Designing an antibody Fv against a Planctomycetia regulator of ribonuclease activity B domain

The target is a regulator of ribonuclease activity B domain-containing protein from Planctomycetia, and the sequence used may be one domain of it.

Target sequence: MSHDFPNDENGNVLRSLIERGDLLTEPREINYHFIFPTRSQAVGFIEILTETQWRLELFWYDERQLWQVTVVQHMIPDHSAITDLENRLVDMAHPLDGTADGWGCFAVKP

The site spans a helix, strands and nearby loops. The target helix presents Arg39, Ile46, Glu47 and Thr50. A stretch of strand runs from target Arg55 to Tyr61, with Asp62, Gln65 and Trp67 just beyond it.

The binder is an antibody Fv. Its residues are marked HC for heavy chain or LC for light chain, and are numbered sequentially along each chain.

Starting design: VH: EVKLEESGGGLVQPGRSMKLSCVASGFTSSNYLANWVRQSPEKGLEWIAQILTEPNNYETYYSDSVKGRFTISRDDSKSSVYLQMKNLRSEDMGIYYCTWESSSSSNWGQGTSVTVSS VL: DVVMTQTPLSLPVSLGDQASISCRSSQSSPLSRNVTNVHWYLQKPGQSPKLLIHRASNLASGVPDRFSGSGSGTDFTLKISRVEAEDLGVYFCSQTLDYPYTFGGGTKLELK

Here is the predicted structure of the unmutated complex.
Amino acid sequence: MSHDFPNDENGNVLRSLIERGDLLTEPREINYHFIFPTRSQAVGFIEILTETQWRLELFWYDERQLWQVTVVQHMIPDHSAITDLENRLVDMAHPLDGTADGWGCFAVKP
Amino acid sequence: EVKLEESGGGLVQPGRSMKLSCVASGFTSSNYLANWVRQSPEKGLEWIAQILTEPNNYETYYSDSVKGRFTISRDDSKSSVYLQMKNLRSEDMGIYYCTWESSSSSNWGQGTSVTVSS
Amino acid sequence: DVVMTQTPLSLPVSLGDQASISCRSSQSSPLSRNVTNVHWYLQKPGQSPKLLIHRASNLASGVPDRFSGSGSGTDFTLKISRVEAEDLGVYFCSQTLDYPYTFGGGTKLELK
């Protein structure tokens, strides 16, 4: 059974989940990671998101020497939904010198 | 092996000064946020101060109970964090822990006892 | 200041029991409603606190999987699926979003 995902990084991750037995039909927590040079900038990003019901995490990422905000979404992993949300979050992070640091989730098997 | 060694505690008269030190080994301590936390029977665990890393311009934060009297500092070349305590009060008595925090860890020393008595 | 309220203060158990400890944060801002910067520690007599769970649900290195954490908003829970003798001591929750960092008053897990 082939899936018609775009040939991009997000499509590659989704194909990898399918290879692990995931049918991509069950919602799960998807973590979107964003990194910031200062704590103040990371908190500013969180403040933009406070009116959402989205779960957030803030921590000092010692290996990268940067502040990380993780945005947690309970959703079905759909290429357009992930890419659209990732792009929206990038647009919000960019004025705060924030950059995307990837996304991930666990595979869900039937 | 992670190892944290606090020193400098002991008995001190009210109004006097004391400096605590904490030396870290077994990890790259310059990459970690450093804190002091004290513990007393009356107030339990109480966060006192934090000093951030060099990329954060070594910013410092203090609890209101110690602001203006205590100064946290660090020397990354010695893998050390310090707490300079001035004008000590009986309310400052307790066990003082240094802590080093990151995304997935919070390393605590064994603590050093501070007794404020005349 | 964010107040962290733990219940119960004392939790008597038999070995092998399931245990559940609750931590509730005061609502200080919209920021704290969304951010799950709540952590759990165990302190045994004569020892310093040791991190068990960071950011609500992530086990610290070396912590056995009989421990789990959950929660969001203002309500957080630590669970032990089968209590062992090494689990006895005082459990603390803490928050690291708002300055000052604050700790709960503790829950003593002890044998009946």
């Amino acid at each position: 059974m082939s899936h018609d995902f775009p040939n991009d990084e997000n499509g590659n991750v989704l194909r990898s989940l399918i290879e692990r037995g995931d049918l991509l039909t069950e919602p799960r927590e998807i973590n979107y990671h964003f990194i910031f040079p200062t704590r103040s900038q990371a908190v500013g990003f969180i403040e933009i998101l406070t009116e959402t019901q989205w779960r957030l995490e803030l921590f000092w990422y010692d290996e990268r020497q940067l502040w990380q905000v993780t945005v947690v979404q309970h959703m079905i992993p759909d290429h357009s939904a992930i890419t659209d949300l990732e792009n929206r979050l990038v647009d919000m992070a960019h004025p705060l010198d924030g950059t995307a640091d990837g996304w991930g989730c666990f595979a869900v098997k039937p | 092996e992670v190892k944290l060694e606090e020193s400098g505690g002991g008995l001190v008269q009210p109004g006097r000064s004391m400096k605590l030190s904490c030396v870290a080994s077994g990890f790259t301590s310059s990459n970690y946020l450093a804190n002091w936390v004290r513990q007393s029977p009356e107030k339990g665990l109480e966060w006192i101060a934090q000093i951030l890393t060099e990329p954060n311009n070594y910013e410092t934060y203090y609890s209101d109970s110690v602001k203006g009297r205590f100064t946290i500092s660090r020397d990354d070349s010695k893998s050390s964090v310090y707490l300079q305590m001035k004008n000590l009060r009986s309310e400052d008595m307790g066990i003082y822990y240094c802590t080093w925090e990151s995304s997935s860890s919070s390393n605590w020393g064994q603590g050093t006892s501070v007794t404020v008595s005349s | 200041d964010v107040v962290m309220t733990q219940t119960p203060l004392s939790l008597p158990v038999s070995l092998g029991d399931q245990a559940s400890i609750s931590c509730r944060s005061s609502q200080s801002s919209p920021l704290s409603r969304n951010v799950t910067n709540v952590h759990w520690y165990l302190q045994k007599p004569g020892q310093s606190p040791k991190l068990l769970i960071h950011r609500a649900s992530n086990l610290a290195s070396g912590v056995p999987d009989r421990f789990s954490g959950s929660g969001s908003g203002t309500d957080f829970t630590l669970k032990i699926s089968r209590v062992e003798a090494e689990d006895l001591g005082v459990y603390f929750c803490s928050q690291t979003l708002d300055y000052p960092y604050t700790f709960g008053g503790g829950t003593k897990l002890e044998l009946k």

At the start, CDR-L1 lies against the target helix and the backbone of target Leu56 and Leu58, while the HC loops gather around target Trp60. Each mutant is made from the working design, meaning the best one so far. All structures and binding outcomes here are computer predictions, not measurements.

1. What does HC N56L do in CDR-H2? Result: Predicted affinity decreases, and the mutation is dropped. HC Asn56 rests against target Trp60 and hydrogen-bonds to target Trp67. Leucine cannot make that side-chain bond, and the Fv docks differently, placing it beside target Ile46, Leu56, Glu57 and Leu58. A polar group here may help set the Fv's orientation.

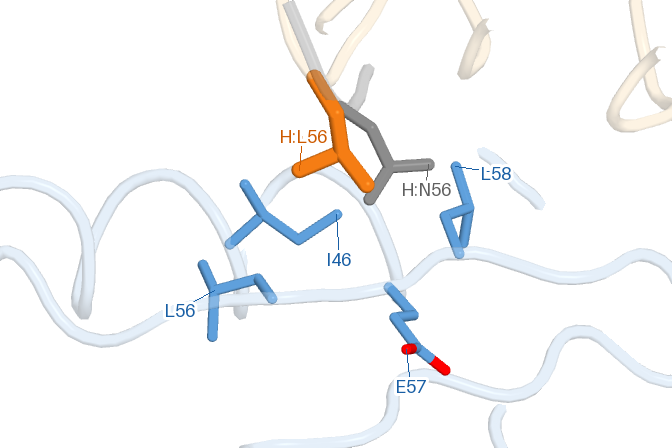
HC N56L is shown near target Ile46, Leu56, Glu57 and Leu58, with the old binder laid onto the new pose, the old side chain gray, the new one orange and target residues blue. The close-ups each come from a single predicted structure, whose polar contacts are dashed; only those that persist from model to model count as bonds in the text.

2. How do HC L33V in CDR-H1 and LC T96I in CDR-L3 fare together? Result: The mutant scores below the working design. HC Leu33 spans target Trp60 and Trp67, whereas the shorter valine reaches only Trp60. LC Ile96 loses threonine's faint contact with target Arg39, and HC Tyr32 leaves target Asp62. Reduced cover of the tryptophans is a plausible cost, but neither mutation is isolated.

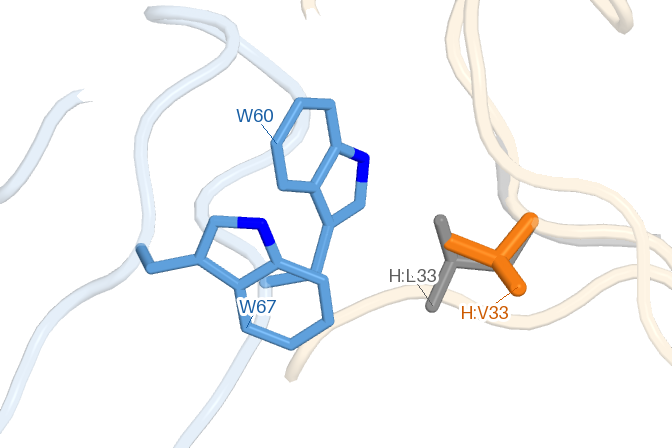
HC L33V is shown with target Trp60 and Trp67.

3. What follows from LC N58K in CDR-L2? Result: Predicted binding is stronger, and the mutant becomes the working design. The asparagine only grazes target Glu57, while the longer, positively charged lysine forms a salt bridge with it. LC Arg55 already pairs with that glutamate, so a second charged partner probably explains the gain, which comes despite HC Tyr32 losing its packing against target Asp62.

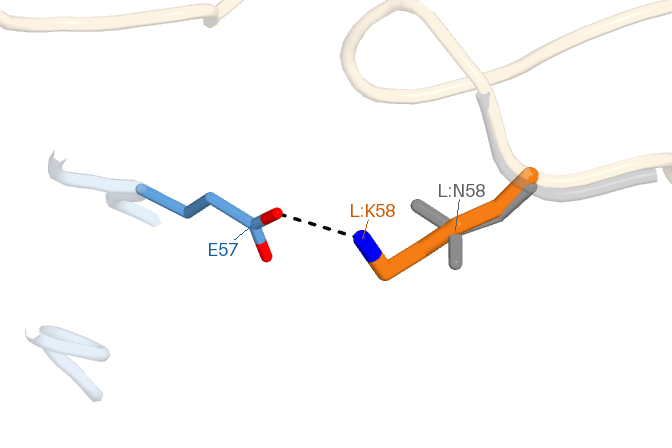
LC N58K is shown with target Glu57.

4. What is the effect of LC P30L in CDR-L1? Result: Predicted affinity decreases sharply, so proline stays. LC Pro30 has only a marginal contact with target Thr50, yet the mutant has no reliable docking arrangement. That contact does not explain the loss. Proline's rigid ring may hold the loop in shape for its neighbours.

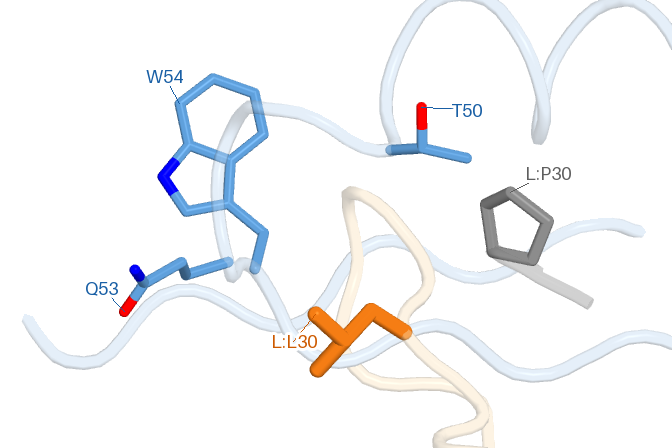
LC P30L is laid onto the earlier design's pose beside target Thr50, Gln53 and Trp54.

5. How does LC L97W in CDR-L3 fare? Result: It scores far below the working design. The backbone of LC Leu97 hydrogen-bonds to target Arg39, and with tryptophan the Fv can no longer be placed with confidence. The large indole ring may not fit where the main chain comes so close to the target.

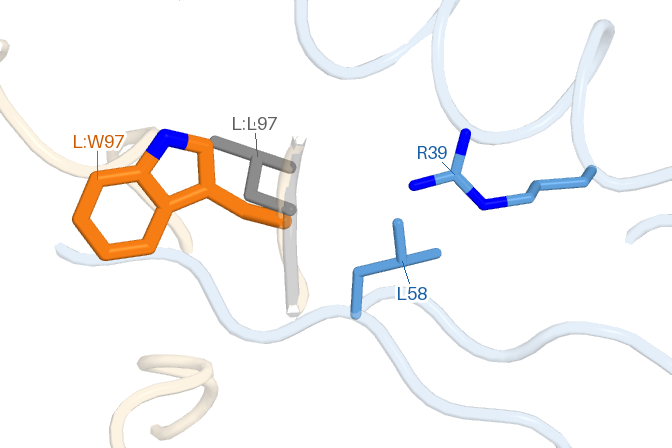
LC L97W is laid onto the earlier design's pose beside target Arg39 and Leu58.

6. What happens with HC Y32N in CDR-H1 and HC N56F in CDR-H2? Result: Predicted binding is much weaker, and both are discarded. In the working design, HC Tyr32 just brushes target Asp62, while HC Asn56 engages target Trp60 and Trp67. The mutant's pose is uncertain. Phenylalanine adds bulk and cannot keep the hydrogen bond to target Trp67, making it the likelier cause, though this pair cannot establish that.

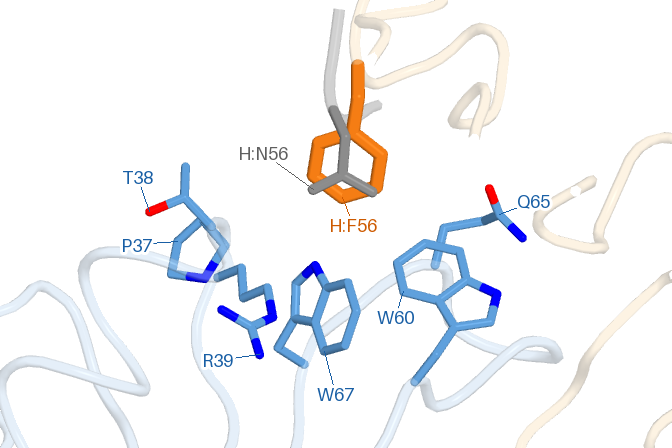
HC N56F is shown with target residues including Arg39, Trp60, Gln65 and Trp67.

7. What do HC N31H in CDR-H1 and LC L97T in CDR-L3 do? Result: Predicted affinity decreases, and neither is kept. HC His31 preserves asparagine's backbone hydrogen bonds to target Trp60 and Gln65. LC Thr97 loses leucine's backbone bond to target Arg39. LC Asn34 also loses bonds to target Leu49 and Thr50, although LC Leu31 gains contact with target Val43. The losses lie on the LC side, but either mutation could contribute.

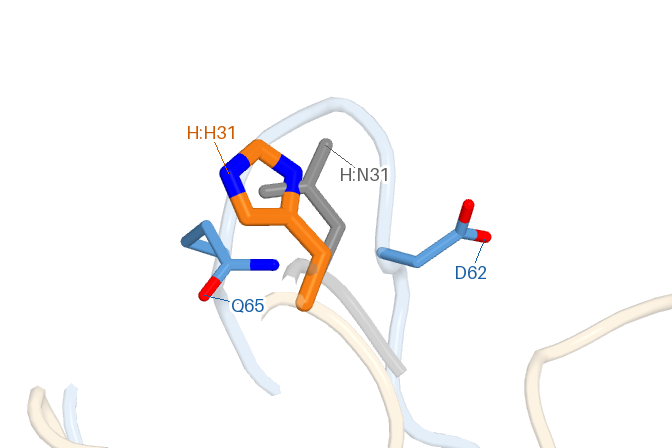
HC N31H is shown with target Asp62 and Gln65.

8. How does the Fv respond to HC S102F in CDR-H3 and LC Y99R in CDR-L3? Result: The pair scores far below the working design. HC Ser102 lies against target Asp62 and LC Tyr99 against target Arg39, but the mutant yields no dependable pose. Phenylalanine may crowd the first contact, and arginine may bring charge repulsion to the second.

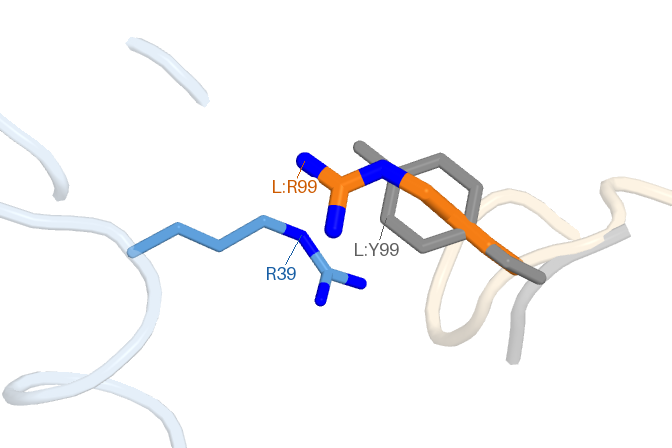
LC Y99R is laid onto the earlier design's pose beside target Arg39.

9. What does HC S103R do in CDR-H3? Result: There is a large decrease in predicted affinity, and serine stays. HC Ser103 sits against target Phe59 and shares a main-chain hydrogen bond with target Trp60. With arginine, no convincing complex emerges. Such a close backbone approach probably leaves too little room for a long, charged side chain.

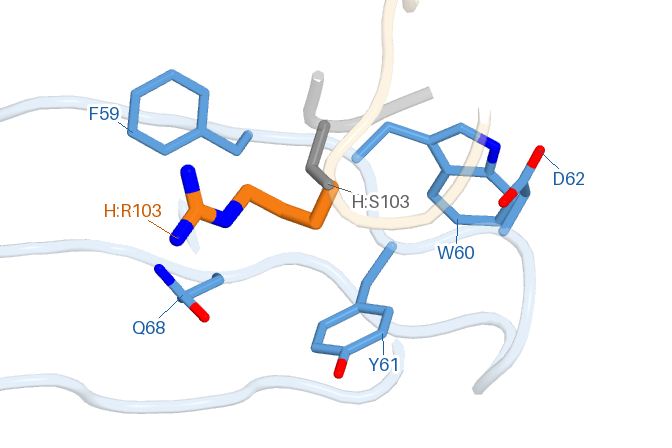
HC S103R is shown with target Phe59, Trp60, Tyr61, Asp62 and Gln68.

10. What comes of HC P55I in CDR-H2 with HC S102K in CDR-H3? Result: Predicted binding is weaker, so the working design stands. HC Ile55 trades proline's contact with target Gln65 for one with target Trp60. HC Lys102 touches target Asp62 as serine does, forming no salt bridge despite the opposite charges. LC Asn34 loses contact with target Gln53. Either lost proline rigidity or added lysine bulk could be responsible.

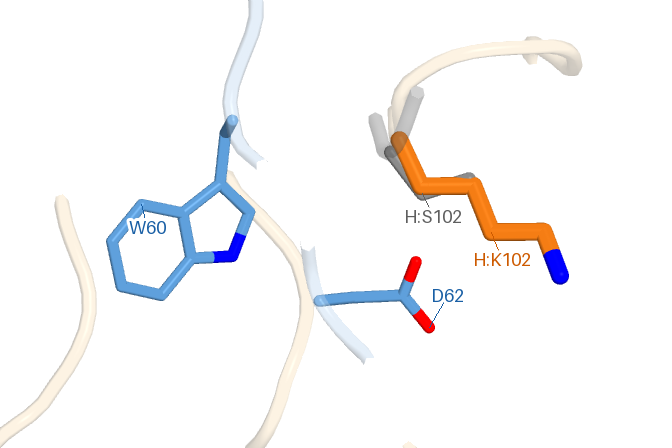
HC S102K is shown with target Trp60 and Asp62.

11. How do HC S102G in CDR-H3 and LC T36N in CDR-L1 fare? Result: Predicted affinity increases, and both join LC N58K in the working design. HC Gly102 gives up serine's packing against target Asp62, but HC Tyr32 now touches and hydrogen-bonds to that aspartate, and HC Ser103 reaches target Tyr61. LC Asn36 keeps the main-chain pairing with target Leu56, while losing threonine's side-chain bond to it and its contact with target Arg55. Glycine may let its neighbours settle closer, though the credit cannot be divided.

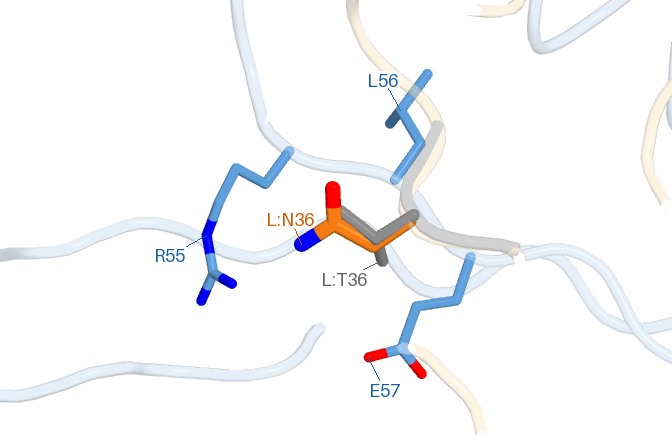
LC T36N is shown with target Arg55, Leu56 and Glu57.

12. What is the effect of HC N31P in CDR-H1 with LC N37P in CDR-L1? Result: The mutant scores far below the working design. HC Pro31 retains the backbone bonds to target Trp60 and Gln65 but loses asparagine's packing against the latter. LC Asn37 touches target Leu58 and hydrogen-bonds to its backbone, and proline does neither. The bond from HC Tyr32 to target Asp62 also goes. New bonds to the backbone of target Arg39 and Thr50 apparently fail to compensate, and either proline could distort its loop.

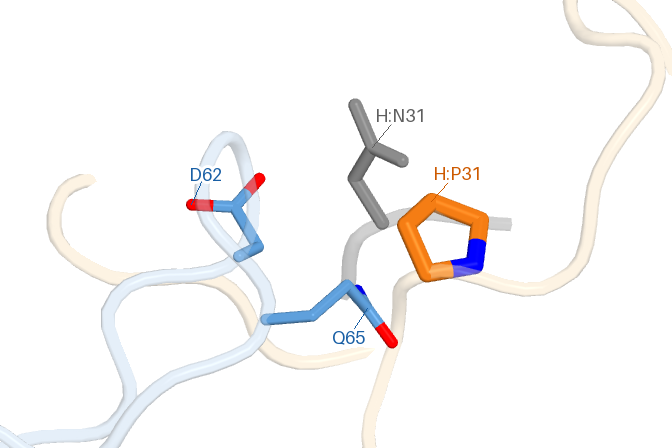
HC N31P is shown with target Asp62 and Gln65.

13. What does HC Y32N in CDR-H1 do alone? Result: Predicted affinity is essentially unchanged, and tyrosine stays. HC Tyr32 lies against target Asp62 and hydrogen-bonds to it, whereas asparagine only skims target Trp60 and Asp62. Those tyrosine contacts therefore seem dispensable. This also points toward HC N56F as the problem in mutant 6, although the working design has changed since then.

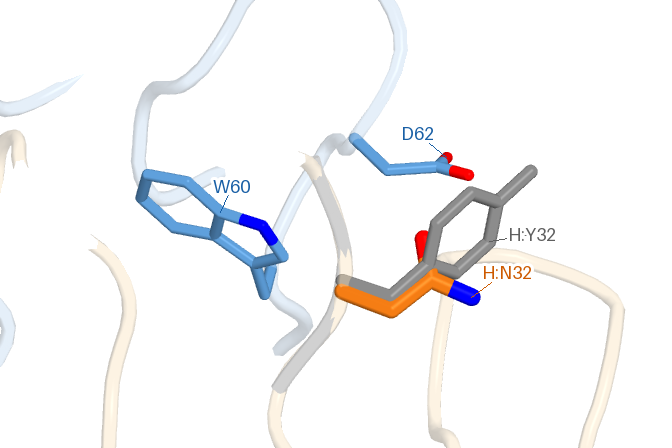
HC Y32N is shown with target Trp60 and Asp62.

14. What happens with HC T53Y in CDR-H2 and LC N36Q in CDR-L1? Result: Predicted binding is far weaker, and both are dropped. HC Thr53 rests against target Trp60, and LC Asn36 pairs backbones with target Leu56. The mutant has no trustworthy pose. Both mutations enlarge side chains at close contacts, so crowding at either is plausible.

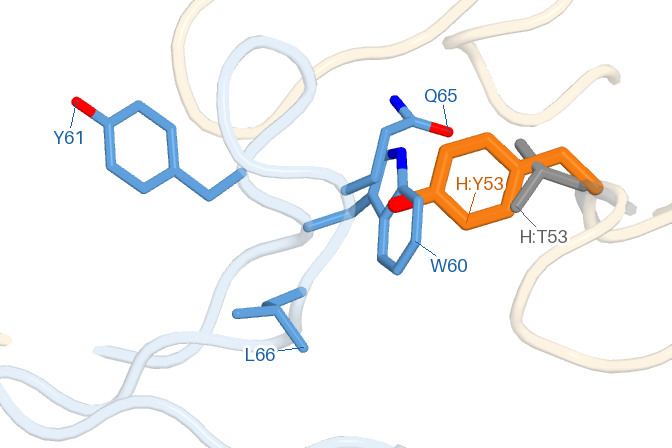
HC T53Y is laid onto the earlier design's pose beside target Trp60, Tyr61, Gln65 and Leu66.

15. How does LC T96W in CDR-L3 fare? Result: It scores below the working design. LC Thr96 scarcely reaches target Arg39, and tryptophan finds no consistent target partner. HC Asn56 loses contact with target Trp60, while HC Asn31 gains one with target Asp62. The effect seems indirect: a larger, hydrophobic residue here may shift neighbouring loops, which would also fit mutant 2.

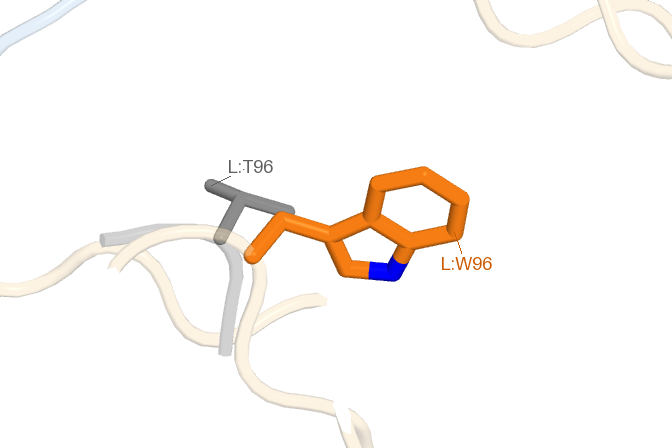
LC T96W is shown with no target residue close enough to be drawn.

16. What follows from HC N56D in CDR-H2 and LC D98V in CDR-L3? Result: Predicted binding is stronger, and both enter the working design. HC Asp56 gives up asparagine's packing against target Trp60 and Trp67 but keeps the hydrogen bond to Trp67. It also touches target Thr38 and bonds to the backbone of target Arg39. That arginine gains a contact from HC Leu52 and a hydrogen bond from LC Tyr99, while HC Pro55 meets target Trp60. A carboxylate suits the backbone NH groups near the start of a helix, which may explain the gain. Neither LC Asp98 nor Val98 makes lasting target contact, but an indirect contribution remains possible.

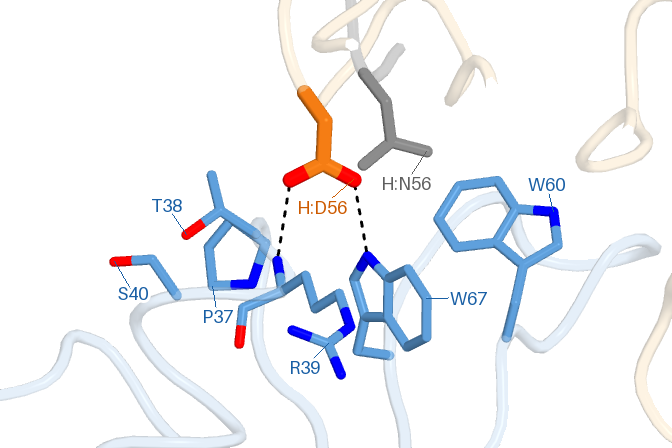
HC N56D is shown with target Pro37, Thr38, Arg39, Ser40, Trp60 and Trp67.

17. What do HC T28K in CDR-H1 and LC V35I in CDR-L1 do? Result: The mutant scores about level with the working design and is not adopted. HC position 28 has no consistent target contact with either side chain. LC Ile35 touches target Leu56 more lightly than valine does. LC Asn36 gains a hydrogen bond to target Arg55, while LC Asn34 loses bonds to the backbone of target Leu49 and Trp54. These changes may roughly cancel.

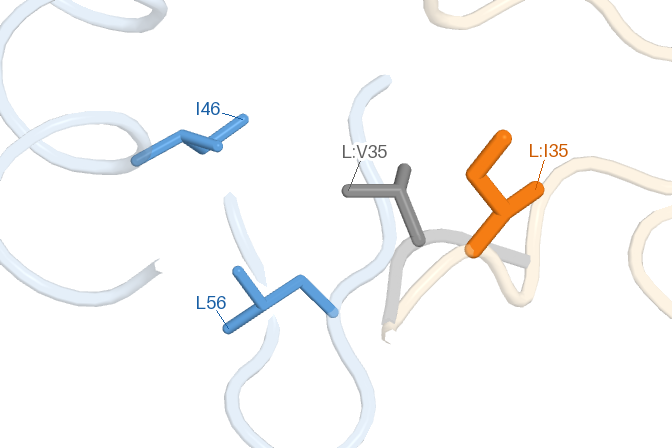
LC V35I is shown with target Ile46 and Leu56.

The best design is mutant 16, carrying HC N56D and S102G with LC T36N, N58K and D98V. Its predicted binding is far stronger than that of the starting design, and its interface is modelled with confidence.

Final design: VH: EVKLEESGGGLVQPGRSMKLSCVASGFTSSNYLANWVRQSPEKGLEWIAQILTEPDNYETYYSDSVKGRFTISRDDSKSSVYLQMKNLRSEDMGIYYCTWEGSSSSNWGQGTSVTVSS VL: DVVMTQTPLSLPVSLGDQASISCRSSQSSPLSRNVNNVHWYLQKPGQSPKLLIHRASKLASGVPDRFSGSGSGTDFTLKISRVEAEDLGVYFCSQTLVYPYTFGGGTKLELK

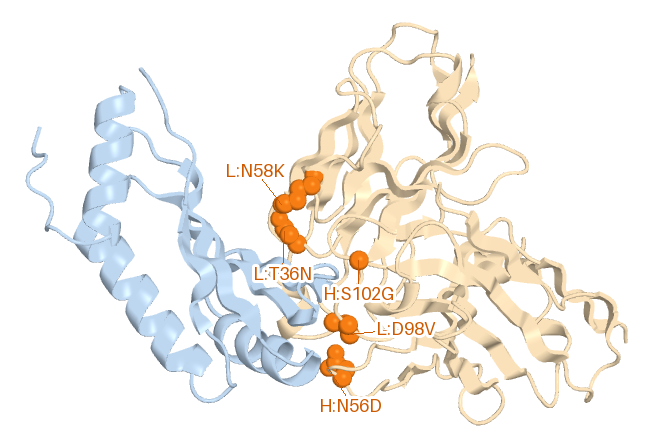
The whole final complex is shown with the target pale blue, the binder pale orange and the side chains that differ from the start as orange spheres.

Against this target, the predictions favor a binder that hydrogen-bonds to the strand's backbone. LC Asn34 and Asn36 pair with target Leu56, LC Asn37 bonds to target Leu58, and HC Ser103 pairs with target Trp60. Beside these, they favor positive side chains at LC 55 and 58 facing target Glu57, with LC N58K the only gain traced to a single mutation.

Around target Trp60 and Trp67, the favored design has leucine at HC 33 and compact residues at HC 53, 55, 102 and 103. HC 56 does best with a short polar side chain, with aspartate linking target Trp67 to the backbone of target Arg39. LC Leu97 and Tyr99 also hold that arginine. Several of these preferences rest on paired mutations and remain tentative.

The predictions argue against hydrophobic replacements at HC 56, arginine at HC 103, tryptophan at LC 96 or 97, and exchanging LC Pro30 for leucine. Paired mutants also caution against bulk at HC 53 or 102, positive charge at LC 99, and new prolines in the contact loops.